Mutational analysis of a nanobody against a Sphingomonadales zinc-binding domain-containing protein

The target was a zinc-binding domain-containing protein from Sphingomonadales, possibly a single domain of a longer chain. Its binding site combined a loop near the N-terminus with a largely hydrophobic patch built mainly from strands and a helix.

Target sequence: MKQPPFGWIPGRENYMPLRTLFDCALYKVNLRVTCKACDHSRVVDAPGLWWLAERKRWDQDIRTFSRRFYCGECWRKRRFVVRNVKVIQSQEEAEGPLLPGPDKREWKARLSRYRA

Starting nanobody (VHH, 118 residues): QVQLQESGGGLVQPGGSLRLSCIASGRTSIIDAMGWFRQVPGKERTFVSGIWLDDDTTYYVNSVKGRFTISRDRAKNTVYLQMNSLKPEDTAVYYCAAENEELWEIYWGQGTQVTVSS

In silico complex, binder last:
């Protein structure tokens, strides 16, 4: 079934639209990445990607960051690198092992800057 | 580029009804969903109801289920919110919203005041 539009999560009435990977970490939301060529789809650990992007000093805007995705299925099956993907927010659990995240102190420091 | 214009707000007594309308213009072909949010002074804008335009699947915040109905007119690029059994707690500025999910864009109207008072 489709999830609600606008990224609305029942029980979180003040939900704001996501723009950055940090928003994903803050609201505990993942990203569904779907290959436009072969329709393979995967839910990725977006909060973990935020911490990676933070450490690498990468642009965290989701639209910009989405250029880093490619379809693993197209590479595995056909040896083509396909980067033409659709990226949308997802309330589903991430598939596969989670990426390393910040420790408690690191998280609090980043959260304090967001609220300031 | 999408523009939204709300109408239908006003003053109504508790238990009364109002019907809000929102007409979309501009690049309306990119809109995946439309919906309604509301905002009271001093608080953040909150979700009221939404509809996916491809299959008309609808969603409502619990406080309005059974009282509010979202619908749309495919031919007119218009979405409606029928609000029945209105309560003072429904008093807010109501905003129409439209979403393009893949572009990560939400478009907003200017809002229409709904006041429920004796």
């Amino acid at each position: 079934m489709k999830q609600p539009p606008f990224g609305w999560i029942p029980g979180r009435e003040n939900y704001m639209p996501l723009r950055t990977l940090f928003d994903c970490a803050l609201y505990k939301v993942n990203l569904r990445v779907t290959c436009k060529a072969c329709d393979h789809s995967r839910v990725v650990d977006a909060p973990g990607l935020w911490w990676l992007a933070e450490r690498k000093r990468w642009d965290q805007d989701i639209r910009t960051f989405s250029r880093r995705f490619y379809c693993g299925e197209c590479w595995r099956k056909r040896r083509f690198v396909v980067r033409n993907v659709k990226v949308i927010q997802s309330q589903e659990e991430a598939e596969g092992p989670l990426l390393p995240g910040p420790d408690k102190r690191e998280w609090k420091a980043r959260l304090s800057r967001y609220r300031a | 580029q999408v523009q939204l214009q709300e109408s239908g707000g006003g003053l109504v007594q508790p238990g009364g009804s109002l019907r809000l309308s929102c007409i979309a213009s501009g690049r309306t072909s990119i809109i995946d969903a439309m919906g309604w949010f509301r905002q009271v002074p001093g608080k953040e804008r909150t979700f009221v109801s939404g509809i996916w335009l491809d299959d008309d699947t609808t969603y409502y915040v619990n406080s309005v289920k059974g009282r509010f109905t979202i619908s749309r007119d495919r031919a007119k690029n218009t979405v409606y919110l029928q609000m029945n059994s209105l309560k003072p707690e429904d008093t807010a500025v109501y905003y129409c919203a439209a979403e393009n999910e893949e572009l990560w864009e939400i478009y907003w109207g200017q809002g229409t005041q709904v006041t429920v008072s004796s």

All structures and binding effects were model predictions, and experiments might show otherwise. Numbering runs sequentially along each chain, without an antibody scheme, and residues belong to the binder unless assigned to the target.

At the start, CDR2 met the target loop from K2 to P5, while framework residues F37 and F47 lay against target F6 and W8. CDR3 also contacted target F6, placed W104 on the hydrophobic patch, and paired E102 and E105 with target K36 and R63. Each design was made from, and compared with, the best one so far, termed the template.

1. The first design combined W52S, L103N and W104F. W52 had covered target K2, P4 and P5 and hydrogen-bonded to the target Q3 backbone, and L103 had grazed target R63. W104 had contacted target L18, L31, I62, R63 and V87 to Q89, with a hydrogen bond to the V87 backbone. With these mutations, predicted affinity fell sharply. No reliable complex emerged. Shrinking both tryptophans may have removed too much packing, although no single mutation could be blamed.

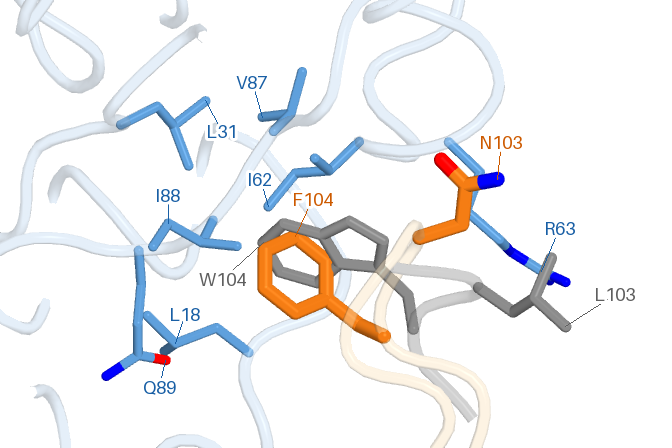
W104F and L103N near target L31, I62, R63 and V87, with old side chains in gray, new ones in orange and target residues in blue. In every panel, a dashed line is a polar contact in that particular model; some don't hold up in repeat predictions, and the text doesn't count them.

2. G50F, Y59I and E102D came next. G50 had scarcely reached target P5, Y59 had lain on target P4 and P5 and hydrogen-bonded to the target K2 backbone, and E102 had engaged target K36 and K86. Introduced together, the mutations severely compromised predicted affinity. The binder could not be placed with confidence, perhaps because of crowding at position 50 or loss of the tyrosine hydroxyl.

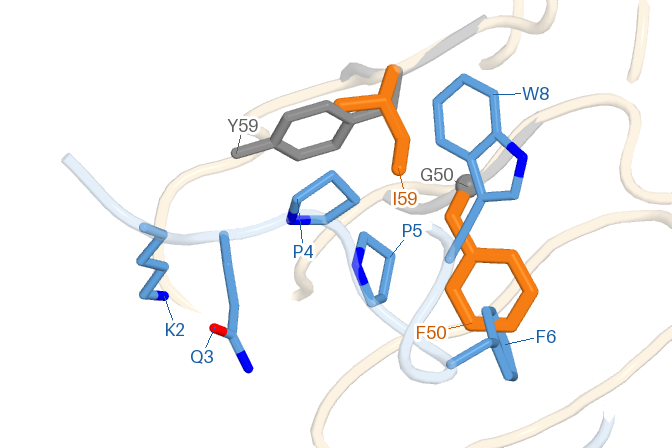
Y59I and G50F, superimposed on the template's pose, with target K2 to F6 and W8.

3. I51T, A98I and L103Y replaced residues in marginal contact with target P5, F6 and R63, respectively. Carrying them, the binder was predicted to interact far more weakly than the template. Its position was unresolved, and such slight original contacts did not explain the loss. Altered loop conformations were one possibility.

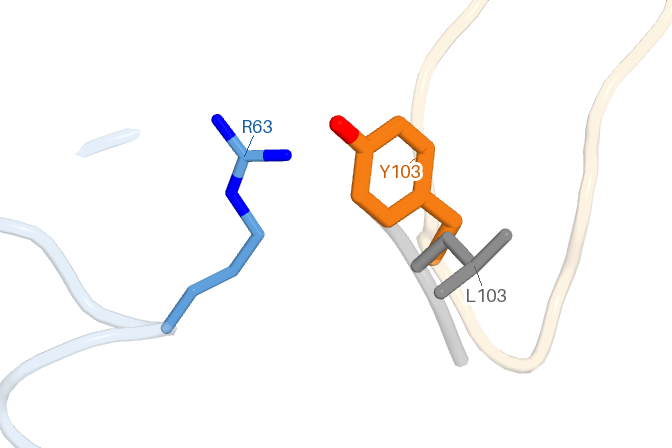
L103Y, overlaid on the template's pose, beside target R63.

4. L103H alone changed the CDR3 leucine that grazed target R63. Computed binding went down steeply. The histidine settled on target I88, while E101 lost that contact and E102 lost target K86. New contacts of F37, D55 and Y59 with target P17, K2 and W8 did not compensate. The leucine may therefore have helped to arrange its CDR3 neighbors.

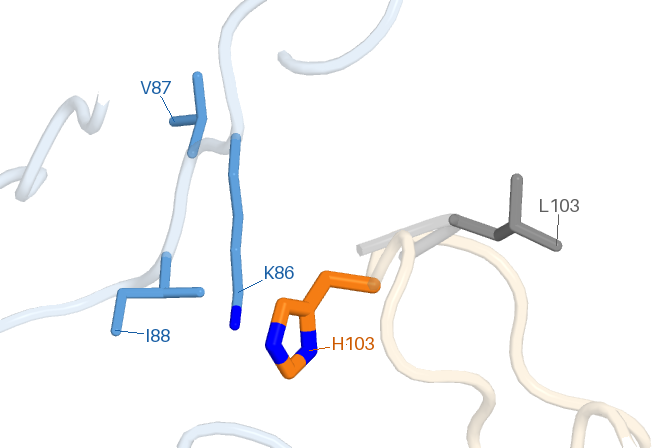
L103H with target K86, V87 and I88.

5. I51D put a charge in place of a CDR2 isoleucine that hardly met target P5. After this mutation, the complex was predicted to form less readily. The aspartate remained peripheral, and Y59 and V61 even gained contacts with target W8 and E13, so the interface offered no explanation. This position usually faces the nanobody core, where burying a carboxylate would be costly.

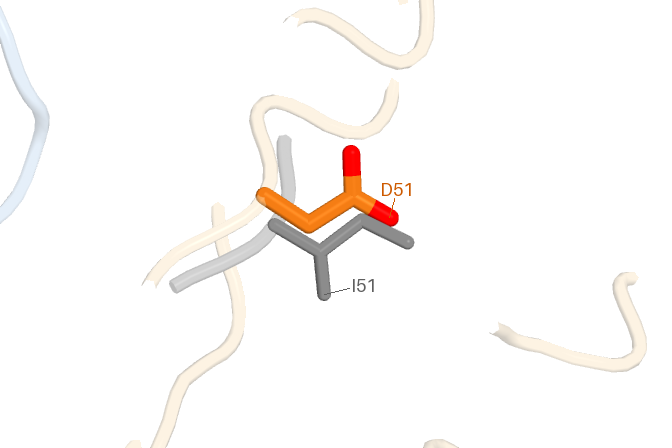
I51D, with no target residue near enough to be drawn.

6. I106D replaced a CDR3 isoleucine that rested on target F6. With aspartate there, predicted affinity rose, and this design became the template. D106 lay against target Y15 and hydrogen-bonded to it. In the framework, E44 gained a hydrogen bond to target N14, F47 formed a backbone-to-backbone bond with target E13, and V61 also reached that residue. A polar partner for the tyrosine probably helped to seat this stretch of target loop against the framework.

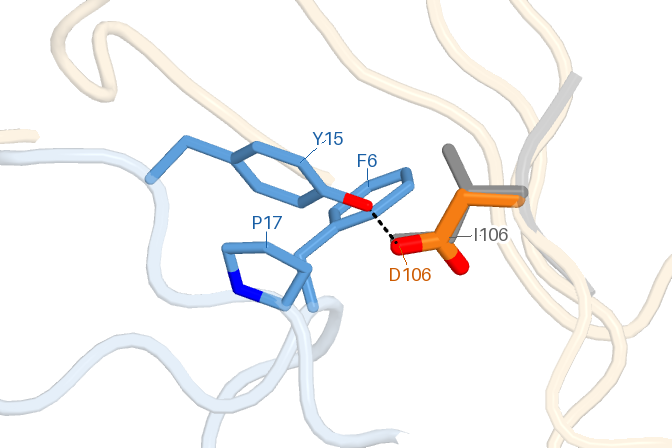
I106D with target F6, Y15 and P17.

7. D55T, A97Y and A98E changed an aspartate salt-bridged to target K2 and two alanines, of which A97 contacted target F6 and A98 only brushed it. Together they gave a greatly reduced predicted affinity, and no dependable binding mode was found. Tyrosine may have been too large for the space beside target F6, though the new glutamate or the lost salt bridge could also have contributed.

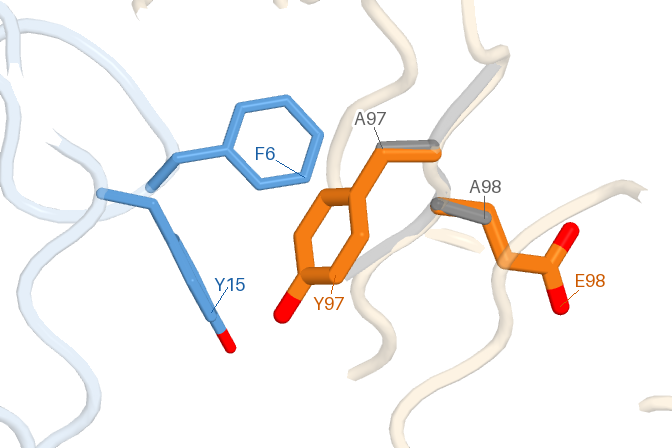
A97Y and A98E, placed on the template's pose, with target F6 and Y15.

8. D54G, A97G and D106N altered a salt bridge to target K2, a contact with target F6 and the hydrogen bond to target Y15, respectively. The resulting binder formed a modelled interaction that roughly matched that of the template, which was retained. G54 made no stable contact, G97 hardly reached target F6, and E44 left target N14, but N106 still bonded to target Y15. This suggested that hydrogen bonding mattered more than charge at position 106, and that the D54 salt bridge was dispensable in this combination.

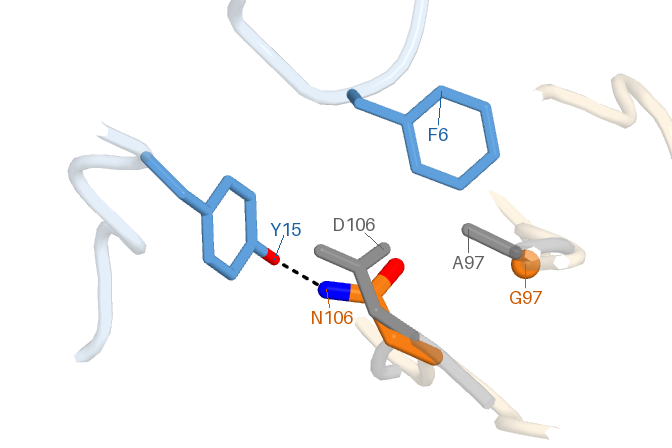
D106N and A97G beside target F6 and Y15.

9. E101N shortened and neutralized a CDR3 glutamate lying against target I88. Predicted binding went down. The asparagine kept that contact and D55 added packing against target K2, leaving the decline unexplained by contacts. The negative charge may have been useful at longer range, given target K36 and K86 in this region.

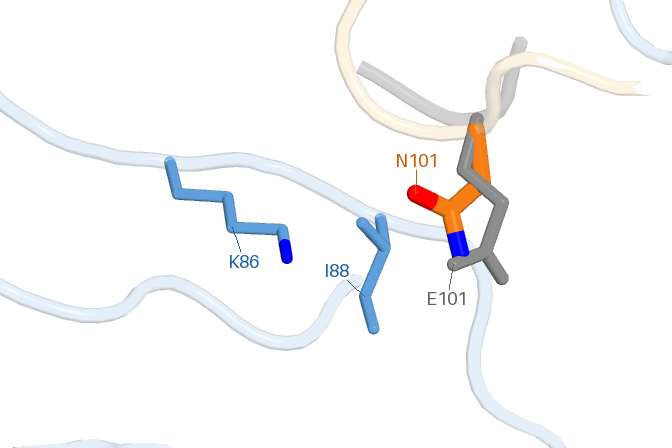
E101N near target K86 and I88.

10. G50T, E99F and D106S were applied together. G50 had bordered target P5, E99 had lain against target F6 and hydrogen-bonded to its backbone, and D106 had bonded to target Y15. After these mutations, the complex was expected to form much less readily. Its geometry was uncertain. A phenylalanine side chain cannot supply the hydrogen bond of E99, but crowding by threonine or the short reach of serine were also plausible causes.

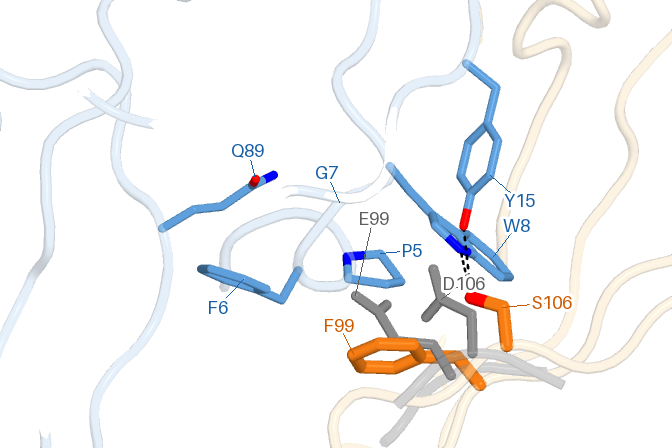
E99F and D106S among target P5 to W8, Y15 and Q89.

11. A33R, E99L and E105D affected the CDR1 alanine on target P5, the glutamate bonded to target F6, and a glutamate that in this template only skirted target R63. With all three present, computed affinity dropped heavily. No credible arrangement of the chains was obtained. Arginine may have overfilled the space at target P5, and leucine offered no side-chain hydrogen bond.

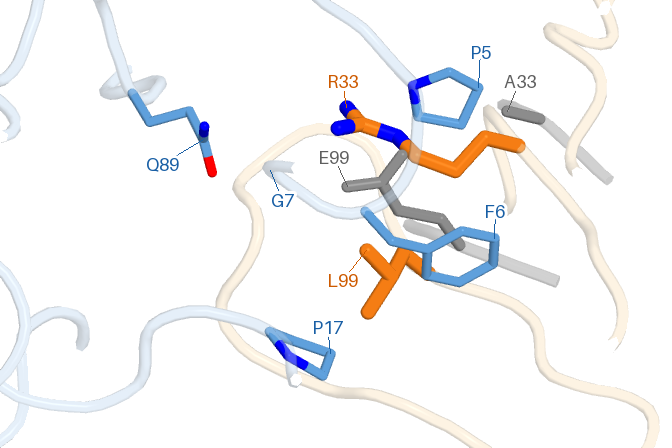
E99L and A33R near target P5, F6, G7, P17 and Q89.

12. E99Q converted the glutamate that contacted target F6 and its backbone into an amide. Introduced into the binder, it left predicted affinity essentially conserved, and the template was kept. Glutamine preserved both the packing and the hydrogen bond, implying that length and polarity counted for more than charge here.

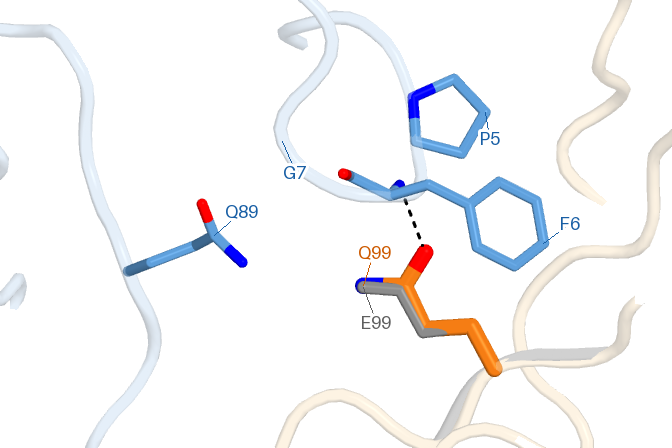
E99Q with target P5, F6, G7 and Q89.

13. D55E, Y59V and L103W followed. D55 had paired with target K2, Y59 had bonded to that residue's backbone while covering target Q3 to P5 and W8, and L103 had grazed target R63. Carrying these mutations, the binder formed a weaker predicted interaction than the template. E55 made no lasting contact, and V59 retained target P4, P5 and W8 but lost the hydrogen bond. These losses may have outweighed a new backbone hydrogen bond between W103 and target R63 and a contact between D106 and target F6.

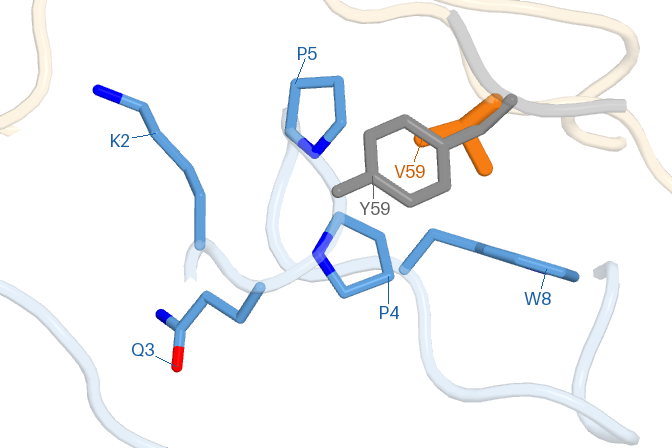
Y59V with target K2 to P5 and W8.

14. I51L, A97P and W104F changed the isoleucine at the fringe of target P5, the alanine against target F6, and the tryptophan that spanned the hydrophobic patch and bonded to the target V87 backbone. Predicted binding went up, and all three joined I106D in the template. L51 stayed peripheral and P97 kept target F6. F104 retained target L31, I62 and V87 to Q89 but gave up target L18, R63 and the hydrogen bond, while R45 and D106 gained packing on target Y15 and F6, respectively. Proline may have stiffened the base of CDR3, although no mutation could be credited individually. Since W104F also occurred in design 1, it was unlikely to have been the sole cause of that decline.

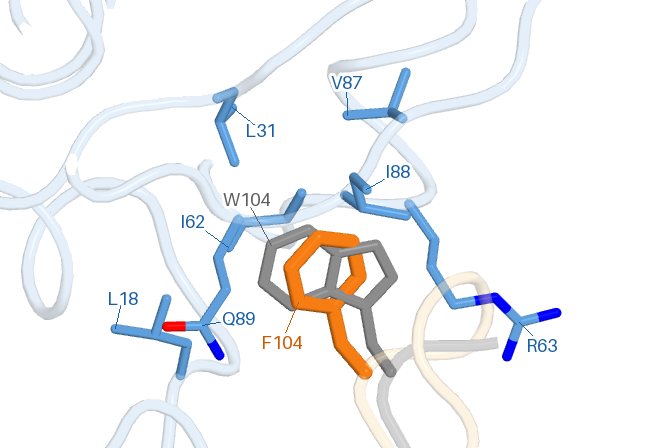
W104F among target L18, L31, I62, R63 and V87 to Q89.

15. D55N neutralized a CDR2 aspartate that by now only brushed target K2. With this mutation, the complex was predicted to form about as readily, and the template stood. N55 had no persistent contact, while E101 acquired a salt bridge to target K2. Either the aspartate had contributed little, or the new pairing offset its loss.

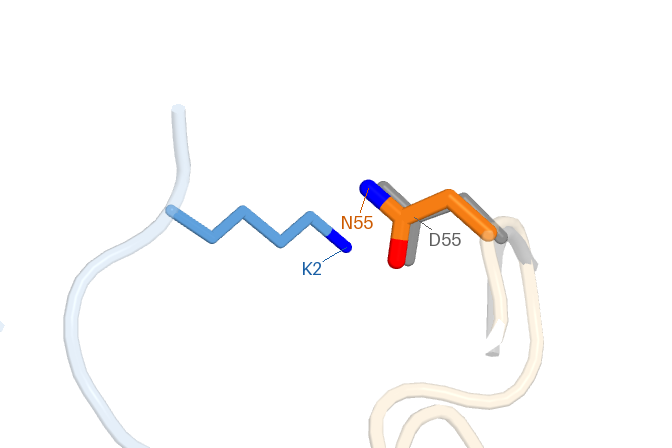
D55N and target K2.

16. G35R replaced a CDR1 glycine in faint contact with target F6. With arginine there, predicted affinity fell drastically, and the binder could not be reliably positioned. A long, charged side chain probably obstructed the space occupied by the target phenylalanine or disturbed the nanobody's own packing.

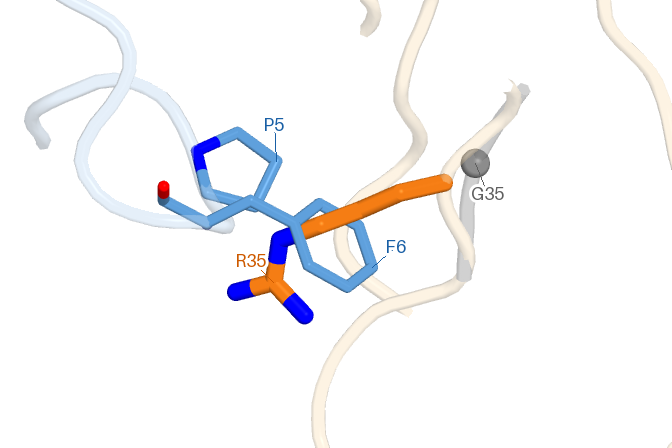
G35R, superimposed on the template's pose, near target P5 and F6.

17. E99Q recurred, now on the template containing P97, where E99 still lay on target F6 and bonded to its backbone. The mutation again gave a roughly conserved computed affinity and was not adopted. Both interactions persisted, supporting the inference that this position did not need a charge.

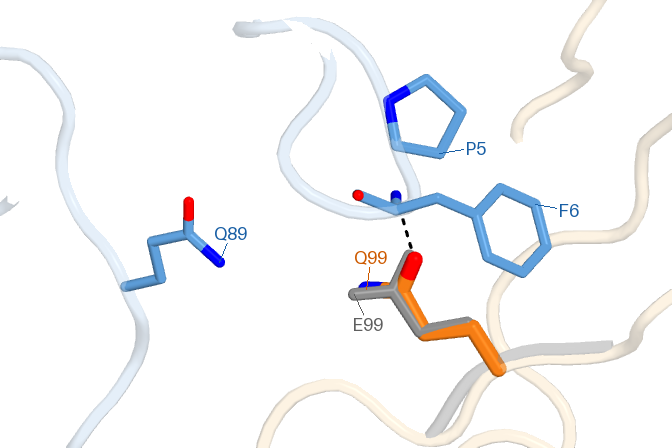
E99Q beside target P5, F6 and Q89.

18. A33R, D55M and L103M replaced the alanine on target P5, the aspartate at the edge of target K2, and the leucine that now rested against target R63. Carrying them, the binder formed a far weaker modelled interaction than the template. No trustworthy structure resulted. A33R was shared with design 11, making crowding at target P5 a reasonable suspicion, but it was never tested alone.

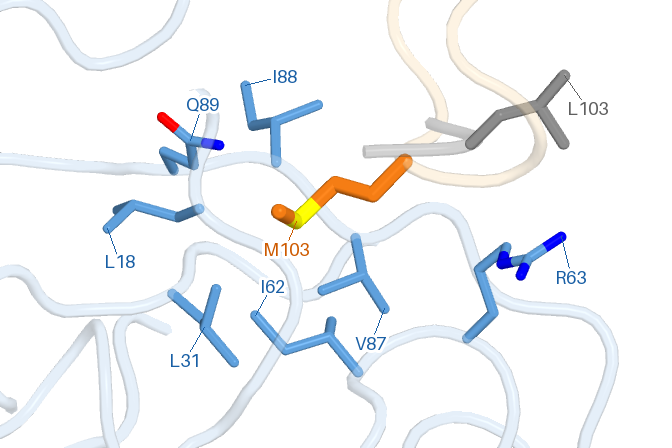
L103M with target L18, L31, I62, R63 and V87 to Q89.

The best design overall was design 14, which carried I51L, A97P, W104F and I106D. It was predicted to bind far better than the starting nanobody, and its interface was modelled with confidence.

Final sequence: QVQLQESGGGLVQPGGSLRLSCIASGRTSIIDAMGWFRQVPGKERTFVSGLWLDDDTTYYVNSVKGRFTISRDRAKNTVYLQMNSLKPEDTAVYYCPAENEELFEDYWGQGTQVTVSS

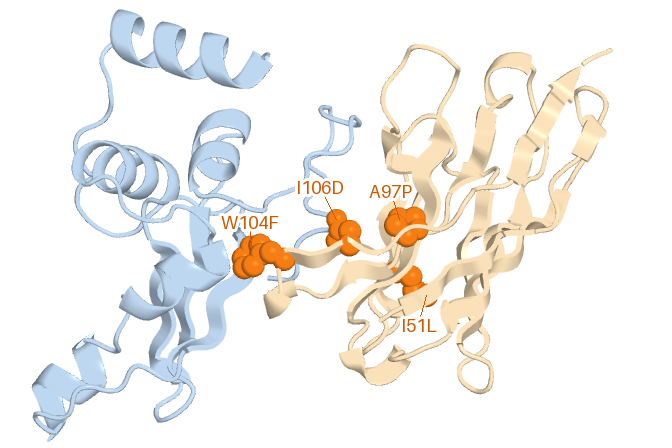
The whole final complex, with the target in pale blue, the binder in pale orange and side chains that differ from the start as orange spheres.

Overall, the predictions favored a binder that held both the target's N-terminal loop and its hydrophobic patch. Aromatic residues able to hydrogen-bond, W52 and Y59, covered target K2 to P5. Target F6 was accommodated by F37, a compact residue at 97, and glutamate or glutamine at 99, while F47 and V61 met target W8. The clearest single gain came from aspartate at 106, a hydrogen-bonding partner for target Y15, and was accompanied by framework bonds to target E13 and N14. The patch accepted either tryptophan or phenylalanine at 104, flanked by leucine at 103 and glutamates at 101, 102 and 105 that complemented the basic target residues nearby.

The predictions disfavored aspartate in place of an aliphatic residue at 51, arginine at 35, asparagine at 101 and histidine at 103. Larger side chains at 33, 50 and 98, tyrosine at 97, aliphatic residues at 59, hydrophobic residues at 99 and other replacements of L103 also fared poorly, although only combined mutations supplied that evidence. Several sensitive positions made almost no contact with the target, so sparse contact did not mean that a residue was free to change.